The starting design was a nanobody (VHH) of 124 residues, seated against a helix of its target, a nucleotidyltransferase family protein from unclassified Lentisphaerota (possibly one domain of it). All complexes here were modelled, and the binding outcomes are predictions from those models, not measurements.

Target sequence: MPQLNRLTKLSNAIRQMARRHNVAKVYVFGSCARGEENAESDIDILVEPNDQASLFDFMNLQDDLENLLQSKVDLVSKRGLHPYIKDDILKEAIEL

Starting nanobody, numbered sequentially along the chain: QVQLVESGGGLVQPGGSLRLSCAASGFTDNIYIVAWFRQAPGKEREGVSWLKPEVDFATYVDSVKDRFTISRHNANNTVYLQMNMLKPEDTAIYYCAAAQQQYSGSNANFKIYWGQGTQVTVSS

A model of the two together, with the target as the first chain:
């Protein structure tokens, strides 16, 4: 689980970035959370925005995370999860 | 591939006007948002305005309301930011950005593209 360990070590920095962009909670999910990532895997990040968040916040946070992690980041909002896949994603998500 | 190129920046006196252009190549019908951001020296990059092109819906931050207008020219796939009544506080590098939906695309994932930026300087 190299990427999950790396994300955990960076969790304070990630949370500070998220807070600056009106994001209350940050999770990793997908292949990185399951330990199944390969060298080309994107990092799947789930966020829980606060009431003041806007699309500007998501666009900036994605860019900041990609610069920090030097990897492609797929940013997904908890509010935007389709009902049919929401439970599956939330089961595997690991809070940073 | 989507590429975004900003132009129209420059030096202007307080109270003046500038019109920024964001020319896009490789755009598809699935562009969800086009936005303008700015970054002043020593500050974080902040959002300025966005446009949802399909529904012609625009949003502005409070500090630029009634002074800035975002618009789209359908014929040449260009997004504009008209900036009026400019203040020294508006001095920044202005970036165009686009969010493109991915896959079953309903609402979960966006691919974000950024331009290189154009400098706007408002100086008395």
């Amino acid at each position: 689980m190299p990427q999950l360990n790396r994300l955990t070590k960076l969790s304070n920095a990630i949370r500070q970035m998220a807070r600056r962009h009106n994001v209350a909670k940050v999770y990793v999910f997908g292949s990185c959370a399951r330990g199944e990532e390969n060298a080309e895997s994107d990092i799947d990040i789930l966020v829980e925005p606060n009431d003041q968040a806007s699309l500007f916040d998501f666009m900036n946070l994605q860019d900041d995370l990609e610069n920090l992690l030097q990897s492609k980041v797929d940013l997904v909002s908890k509010r935007g999860l389709h009902p049919y896949i929401k439970d599956d994603i939330l089961k595997e998500a690991i809070e940073l | 591939q989507v590429q975004l190129v900003e132009s129209g920046g420059g030096l202007v006196q307080p109270g003046g006007s500038l019109r920024l252009s964001c020319a896009a190549s490789g755009f598809t019908d699935n562009i969800y948002i086009v936005a303008w951001f700015r970054q002043a020296p020593g500050k974080e990059r902040e959002g300025v305005s966005w446009l949802k092109p399909e529904v012609d819906f625009a949003t502005y931050v409070d500090s630029v309301k009634d002074r800035f207008t975002i618009s789209r020219h359908n014929a040449n796939n260009t997004v504009y930011l008209q900036m009026n009544m400019l203040k020294p506080e508006d001095t920044a590098i202005y970036y165009c950005a686009a969010a493109q939906q991915q896959y079953s695309g309903s609402n979960a994932n966006f691919k974000i593209y950024w331009g290189q930026g154009t400098q706007v300087t408002v100086s008395s």

The nanobody's framework made much of the contact. Its Phe37, Val61 and Trp114, with Ile33 and Ala35 of CDR1, Trp50 of CDR2 and Ile112 of CDR3, covered the target's hydrophobic Leu55, Phe56 and Met59. Framework Arg45 hydrogen-bonded to target Asn60 and formed a salt bridge with Asp63. In CDR3, the backbone of Phe110 bonded to target Gln62, and Lys111 lay near the like charge of target Lys72.

With N109S and I112S engineered into CDR3, the target was predicted to find the nanobody a tighter partner. Ile112 had rested on target Met59, whereas serine hydrogen-bonded to Gln62 through both backbone and side chain. Position 109 only grazed target Leu75 and Val76, before and after. Nearby, binder Phe110 settled against Phe58 and Met59 and paired its backbone with that of Leu75, while Lys111 left target Lys72. The smaller side chains may have let the loop sit closer. Both changes were kept.

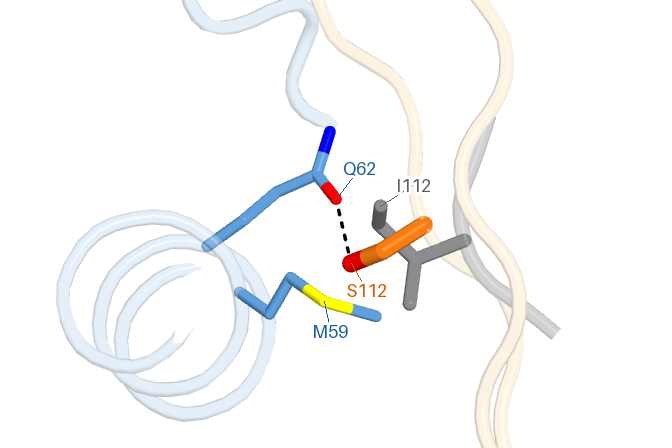
I112S beside target Met59 and Gln62, with the old side chain gray, the new one orange and the target's residues blue. The close-ups each come from a single predicted structure, whose polar contacts are dashed; the description keeps to bonds found in a majority of the models.

Adding M at one CDR3 site and R at another, as N107M and K111R, was a probable improvement in modelled binding. Asn107 had scarcely reached target Ile85, but methionine lay against Phe29, Val76 and Ile85, a nonpolar patch better suited to it than to an amide. Lys111 had been paired with target Glu66; arginine instead bridged Asp42 and Asp74, as its broad charged group allows, despite lying against Lys72. Binder Phe110 lost its backbone bond to Gln62. This mutant became the best design so far.

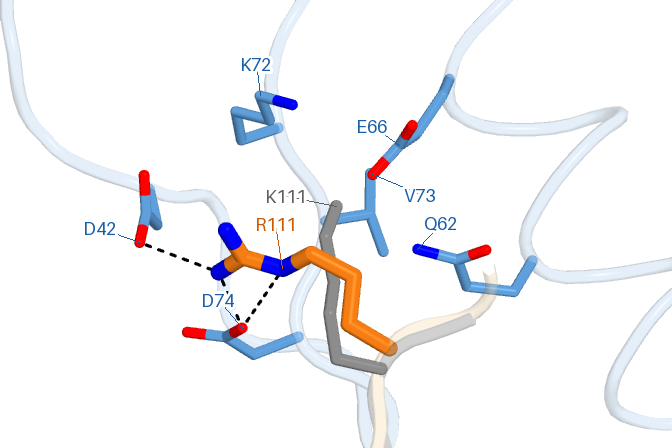
K111R among target Asp42, Glu66, Lys72 and Asp74.

W50M in CDR2 and S104R in CDR3 together improved predicted affinity, and both were carried forward. Methionine covered target Leu55 and Phe56 as tryptophan had. Ser104 had made no lasting contact, while arginine formed salt bridges with Asp44 and Asp74 on the target's strands. The added charge pairing was the more visible gain, though neither change was tested alone.

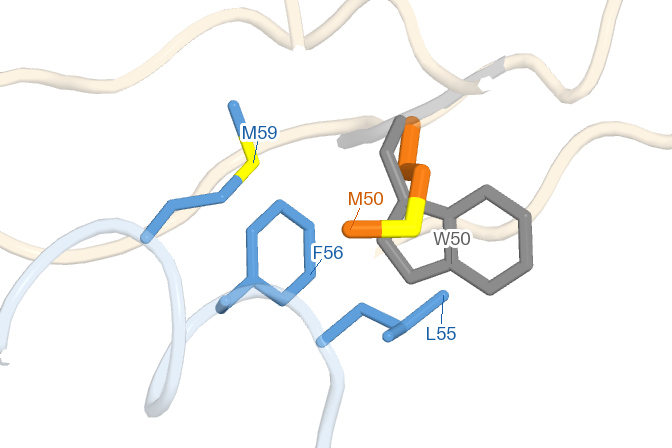
W50M next to target Leu55, Phe56 and Met59.

The computed outcome of S109K with S112R was a greatly destabilized complex, and the mutant was dropped. Ser109 had by now been lying against target Asp74, and Ser112 against Met59 while bonding to Gln62. The mutant could not be placed reliably, so its contacts were unknown. Long, charged side chains may have found no room where serines had fitted.

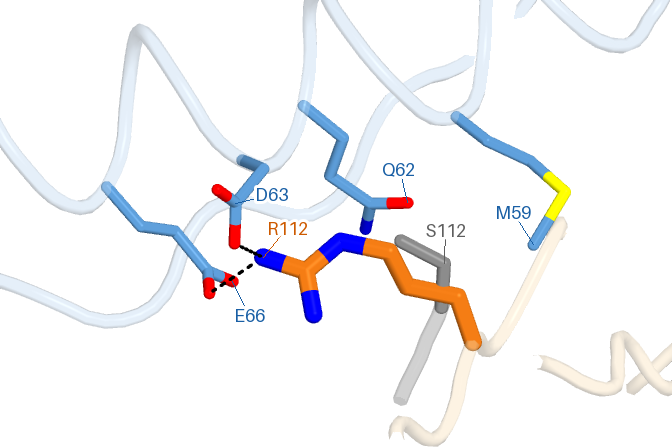
S112R with target Met59, Gln62, Asp63 and Glu66.

When F110G and R111S were built into the best design so far, the model made it a far looser partner. Glycine gave up the ring's contact with target Phe58 and Met59 and the backbone pairing with Leu75, leaving a backbone bond to Gln62. Serine hydrogen-bonded to target Lys72 but lost the bridges to Asp42 and Asp74. Removing a like-charge neighbor apparently did not make up for these losses, and neither change was kept.

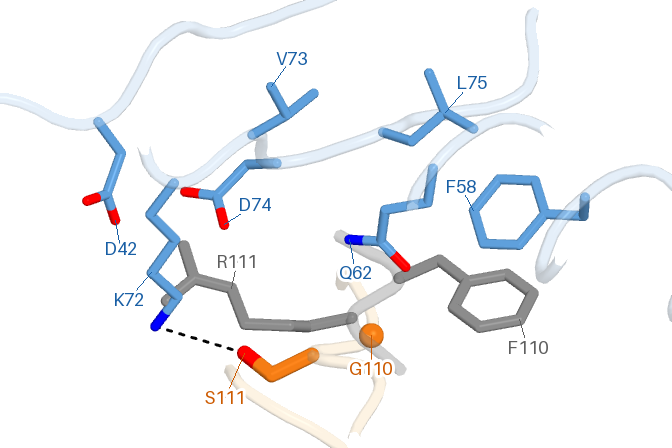
F110G and R111S near target Asp42, Phe58, Gln62, Lys72, Asp74 and Leu75.

For R104A with F110P, the prediction was severe impairment, with no trustworthy placement on the target, and the pair was discarded. Alanine could not reproduce the salt bridges from Arg104 to target Asp44 and Asp74. Proline lacks both the ring that had covered Phe58 and Met59 and a backbone NH, so it may also have spoiled the pairing with Leu75.

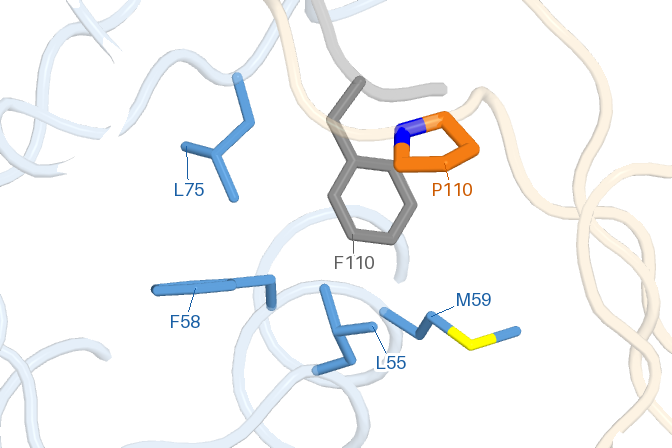
F110P with target Leu55, Phe58, Met59 and Leu75.

S109T and R111I sharply weakened predicted affinity and were set aside. Again the model found no dependable arrangement. Isoleucine removed the charge that had engaged target Asp42 and Asp74, and threonine added a branch where Ser109 had met Asp74. The lost charge was a plausible cause, but the effects could not be separated.

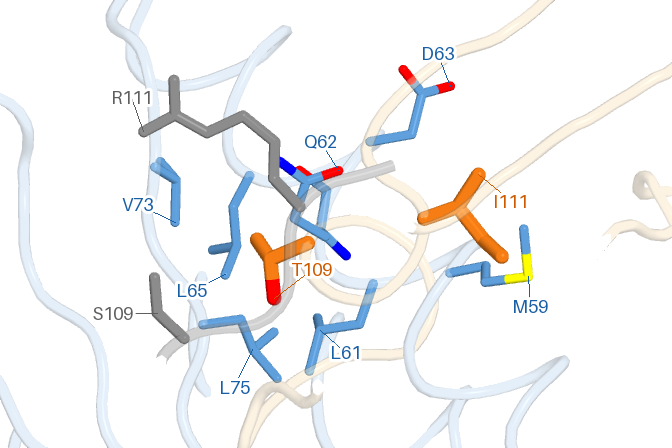
R111I and S109T, with the mutant laid onto the earlier design's pose, near target Met59, Gln62, Val73 and Leu75.

Combining M107F with S109D strongly destabilized the modelled complex, so the best design so far stood. Phenylalanine touched target Val76 and Leu81 but lost methionine's contacts with Phe29 and Ile85. Aspartate at 109 met Val76 and put a negative charge beside target Asp74. Binder Phe110 lost its pairing with Leu75, and Ala99 left Met59. Repulsion between the aspartates may have displaced the loop, so this mutant said little about phenylalanine itself.

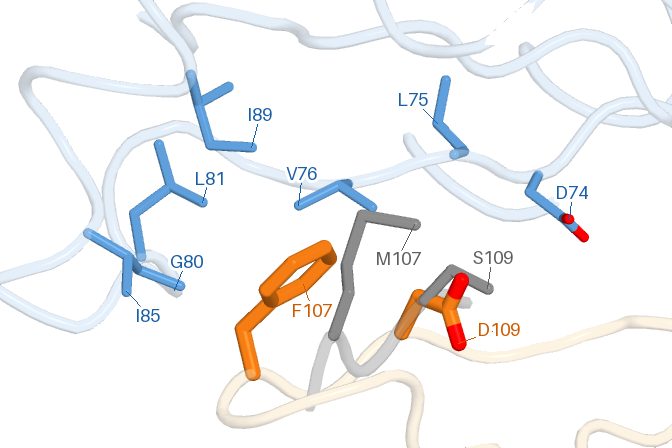
M107F and S109D beside target Asp74, Val76, Leu81 and Ile85.

Given S106N and F110E, the nanobody was expected to be a looser partner, and neither change was adopted. Ser106 had rested on target Ile85, whereas asparagine only brushed it and His82. Glutamate retained the backbone pairing with Leu75 and added a backbone bond to Gln62, but lost contact with Phe58 and Met59. A carboxylate is a poor match for that oily surface, and backbone bonds alone seemed not to suffice.

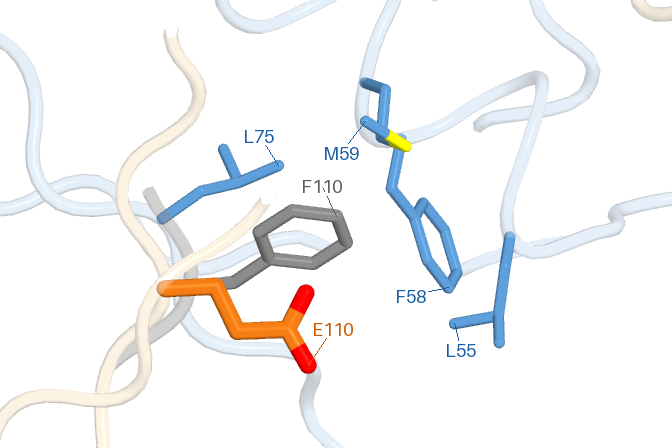
F110E with target Leu55, Phe58, Met59 and Leu75.

A35I in CDR1 and M50L in CDR2 amounted to a large probable impairment of binding and were rejected. Isoleucine reached target Phe56 as well as Met59, while leucine kept Phe56 but lost Leu55, which binder Phe110 now touched. In the framework, Phe37 lost contact with target Asn60 and Arg45 lost its backbone bond to it. The branched side chains may have shifted the helix on its seat.

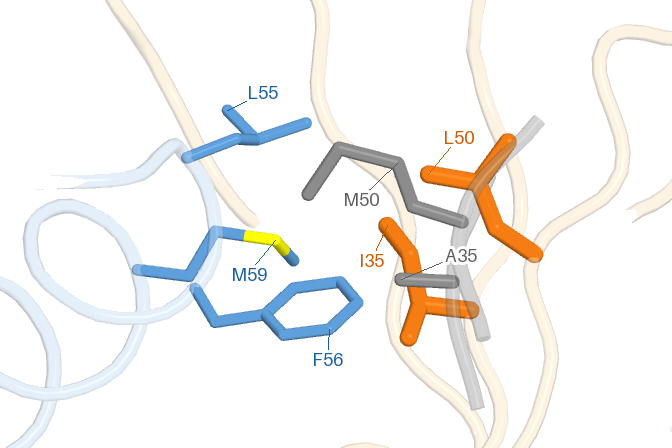
M50L and A35I against target Leu55, Phe56 and Met59.

F110V with R111G greatly reduced computed affinity and went no further. Valine, though hydrophobic, held neither target Phe58 and Met59 nor the pairing with Leu75, making only a backbone bond to Gln62. Glycine merely skimmed Gln62, with the bridges to Asp42 and Asp74 gone, and binder Ala35 came off Met59. As with the earlier change at both positions, the loop seemed to have lost its main anchors.

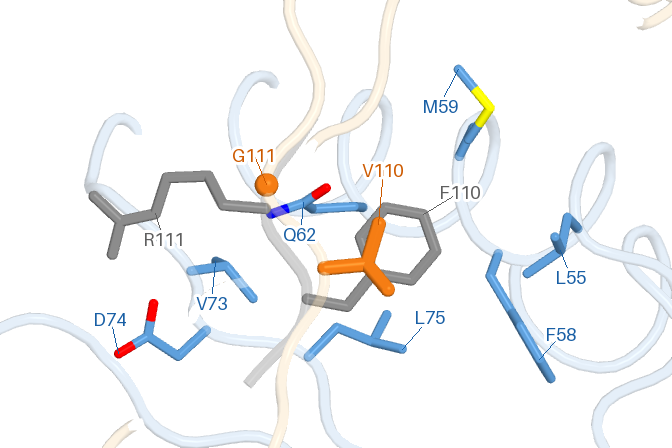
F110V and R111G near target Phe58, Met59, Gln62, Asp74 and Leu75.

The predicted result of A97L and F110Y, both in CDR3, was a less stable complex, and they were not retained. Leucine made fuller contact with target Met59 than alanine had. Tyrosine, however, lost Phe58, Met59 and the Leu75 pairing, bonding to Gln62 through its backbone instead. Binder Ile33 left Leu55 and joined Met50 on Met59, while Ala35 and Ala99 lost that contact. Either crowding by leucine or the added hydroxyl could have caused the rearrangement.

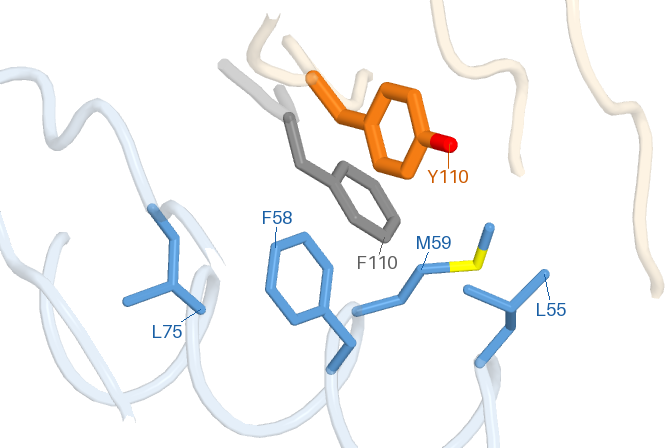
F110Y with target Leu55, Phe58, Met59 and Leu75.

With R104S and S106I, the target was predicted to find the nanobody an essentially unchanged partner, so the best design so far remained. Serine gave up the bridges to target Asp44 and Asp74 and made no stable contact. Isoleucine extended the contact at 106 from Ile85 to His82 and Tyr84. New hydrophobic contact may have offset the lost charge pairing, or Arg104 may have mattered less than its bridges suggested.

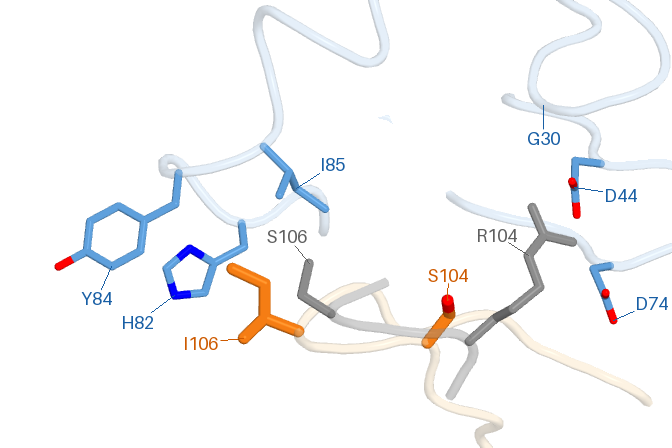
S106I and R104S with target Asp44, Asp74, His82, Tyr84 and Ile85.

I33L in CDR1 with S112R in CDR3 was modelled as a major impairment and was abandoned. Leucine kept target Leu55 and added Met59. Arginine lay against Met59 and Gln62 without serine's hydrogen bonds, binder Ala35 and Ala99 lost Met59, and Phe110 lost its pairing with Leu75. Both mutants carrying Arg112 had fared very poorly, suggesting a cramped site, although each included another change.

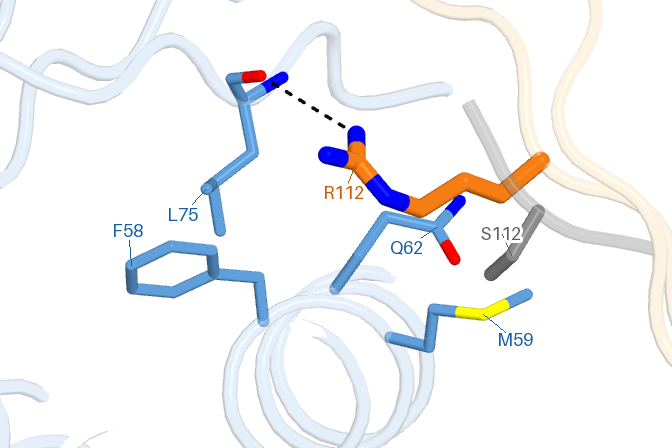
S112R beside target Phe58, Met59, Gln62 and Leu75.

I33A and M107F improved predicted affinity, making this mutant the best design so far. Phenylalanine kept methionine's contacts with target Phe29, Val76 and Ile85 and added Leu81 and Ile89, filling more of the nonpolar patch. Alanine all but withdrew from target Leu55, which binder Tyr32 took up, and Ser112 gained a bond to the backbone of Met59. The earlier loss with M107F therefore probably owed more to S109D, though I33A may also have helped here.

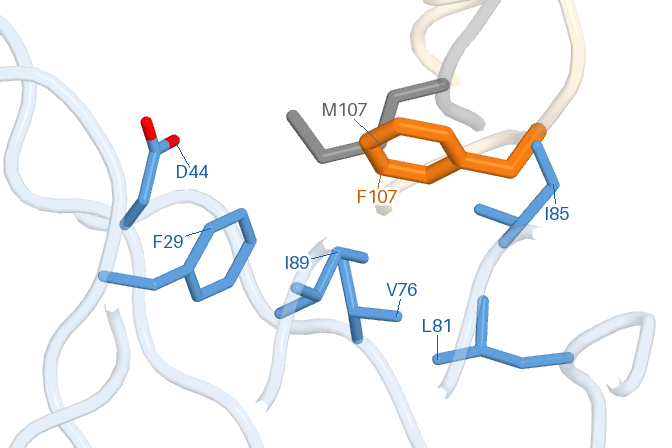
M107F among target Phe29, Val76, Leu81, Ile85 and Ile89.

Q101E with F110L left the modelled complex about as stable as before and was not taken up. Position 101, in CDR3, made no persistent contact either way. Leucine exchanged the ring's contacts with target Phe58, Met59, Gln62 and Leu75 for Leu55, but preserved the Leu75 backbone pairing and gained a backbone bond to Gln62. Binder Arg111 stopped resting on Lys72, and Ser112 lost its bond to Met59. A sizeable nonpolar side chain with the pairing intact appeared adequate.

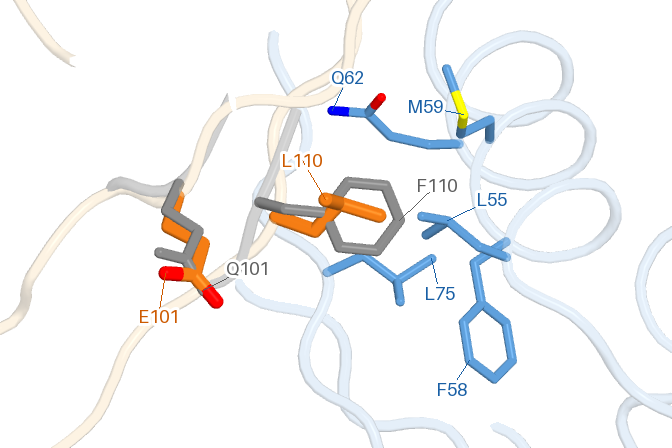
F110L and Q101E, with target Leu55, Phe58, Met59, Gln62 and Leu75.

The best design overall carried I33A, W50M, S104R, N107F, N109S, K111R and I112S. It was predicted to bind far better than the start, through a confidently modelled interface that also included a salt bridge from framework Glu44 to target Arg20.

Final sequence: QVQLVESGGGLVQPGGSLRLSCAASGFTDNIYAVAWFRQAPGKEREGVSMLKPEVDFATYVDSVKDRFTISRHNANNTVYLQMNMLKPEDTAIYYCAAAQQQYRGSFASFRSYWGQGTQVTVSS

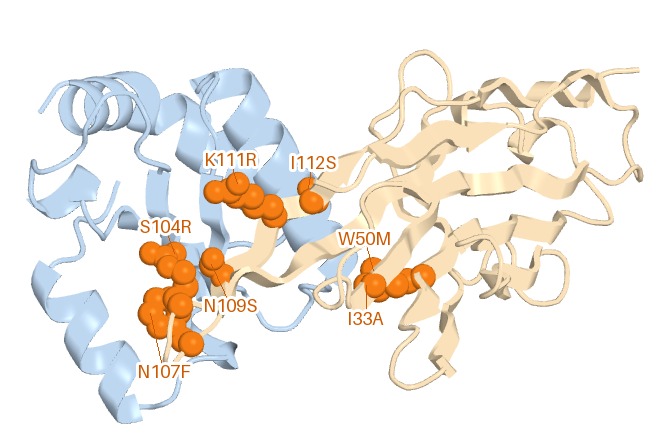
The final complex, with the target pale blue, the binder pale orange and the side chains that differ from the start shown as orange spheres.

The predictions favored a binder that covered the target's Leu55, Phe56 and Met59 with Tyr32, Ala35, Phe37, Met50 and Trp114, held Asn60 and Asp63 with Arg45, and laid CDR3 along the neighboring strand. There they favored phenylalanine or leucine at 110, backbone-paired with target Leu75; arginine at 111 for Asp42 and Asp74; and a large hydrophobe at 107 for the patch around Phe29, Val76 and Ile85. Small serines suited 109 and 112, the latter bonding to Gln62. Arginine at 104 matched Asp44 and Asp74 but was dispensable when 106 became isoleucine. Since changes came in pairs, individual effects remained inferences, but the predictions argued against negative charge beside target Asp74, long side chains at 109 or 112, small or polar residues or proline at 110, loss of charge at 111, and added bulk at 35 or 97 against the helix.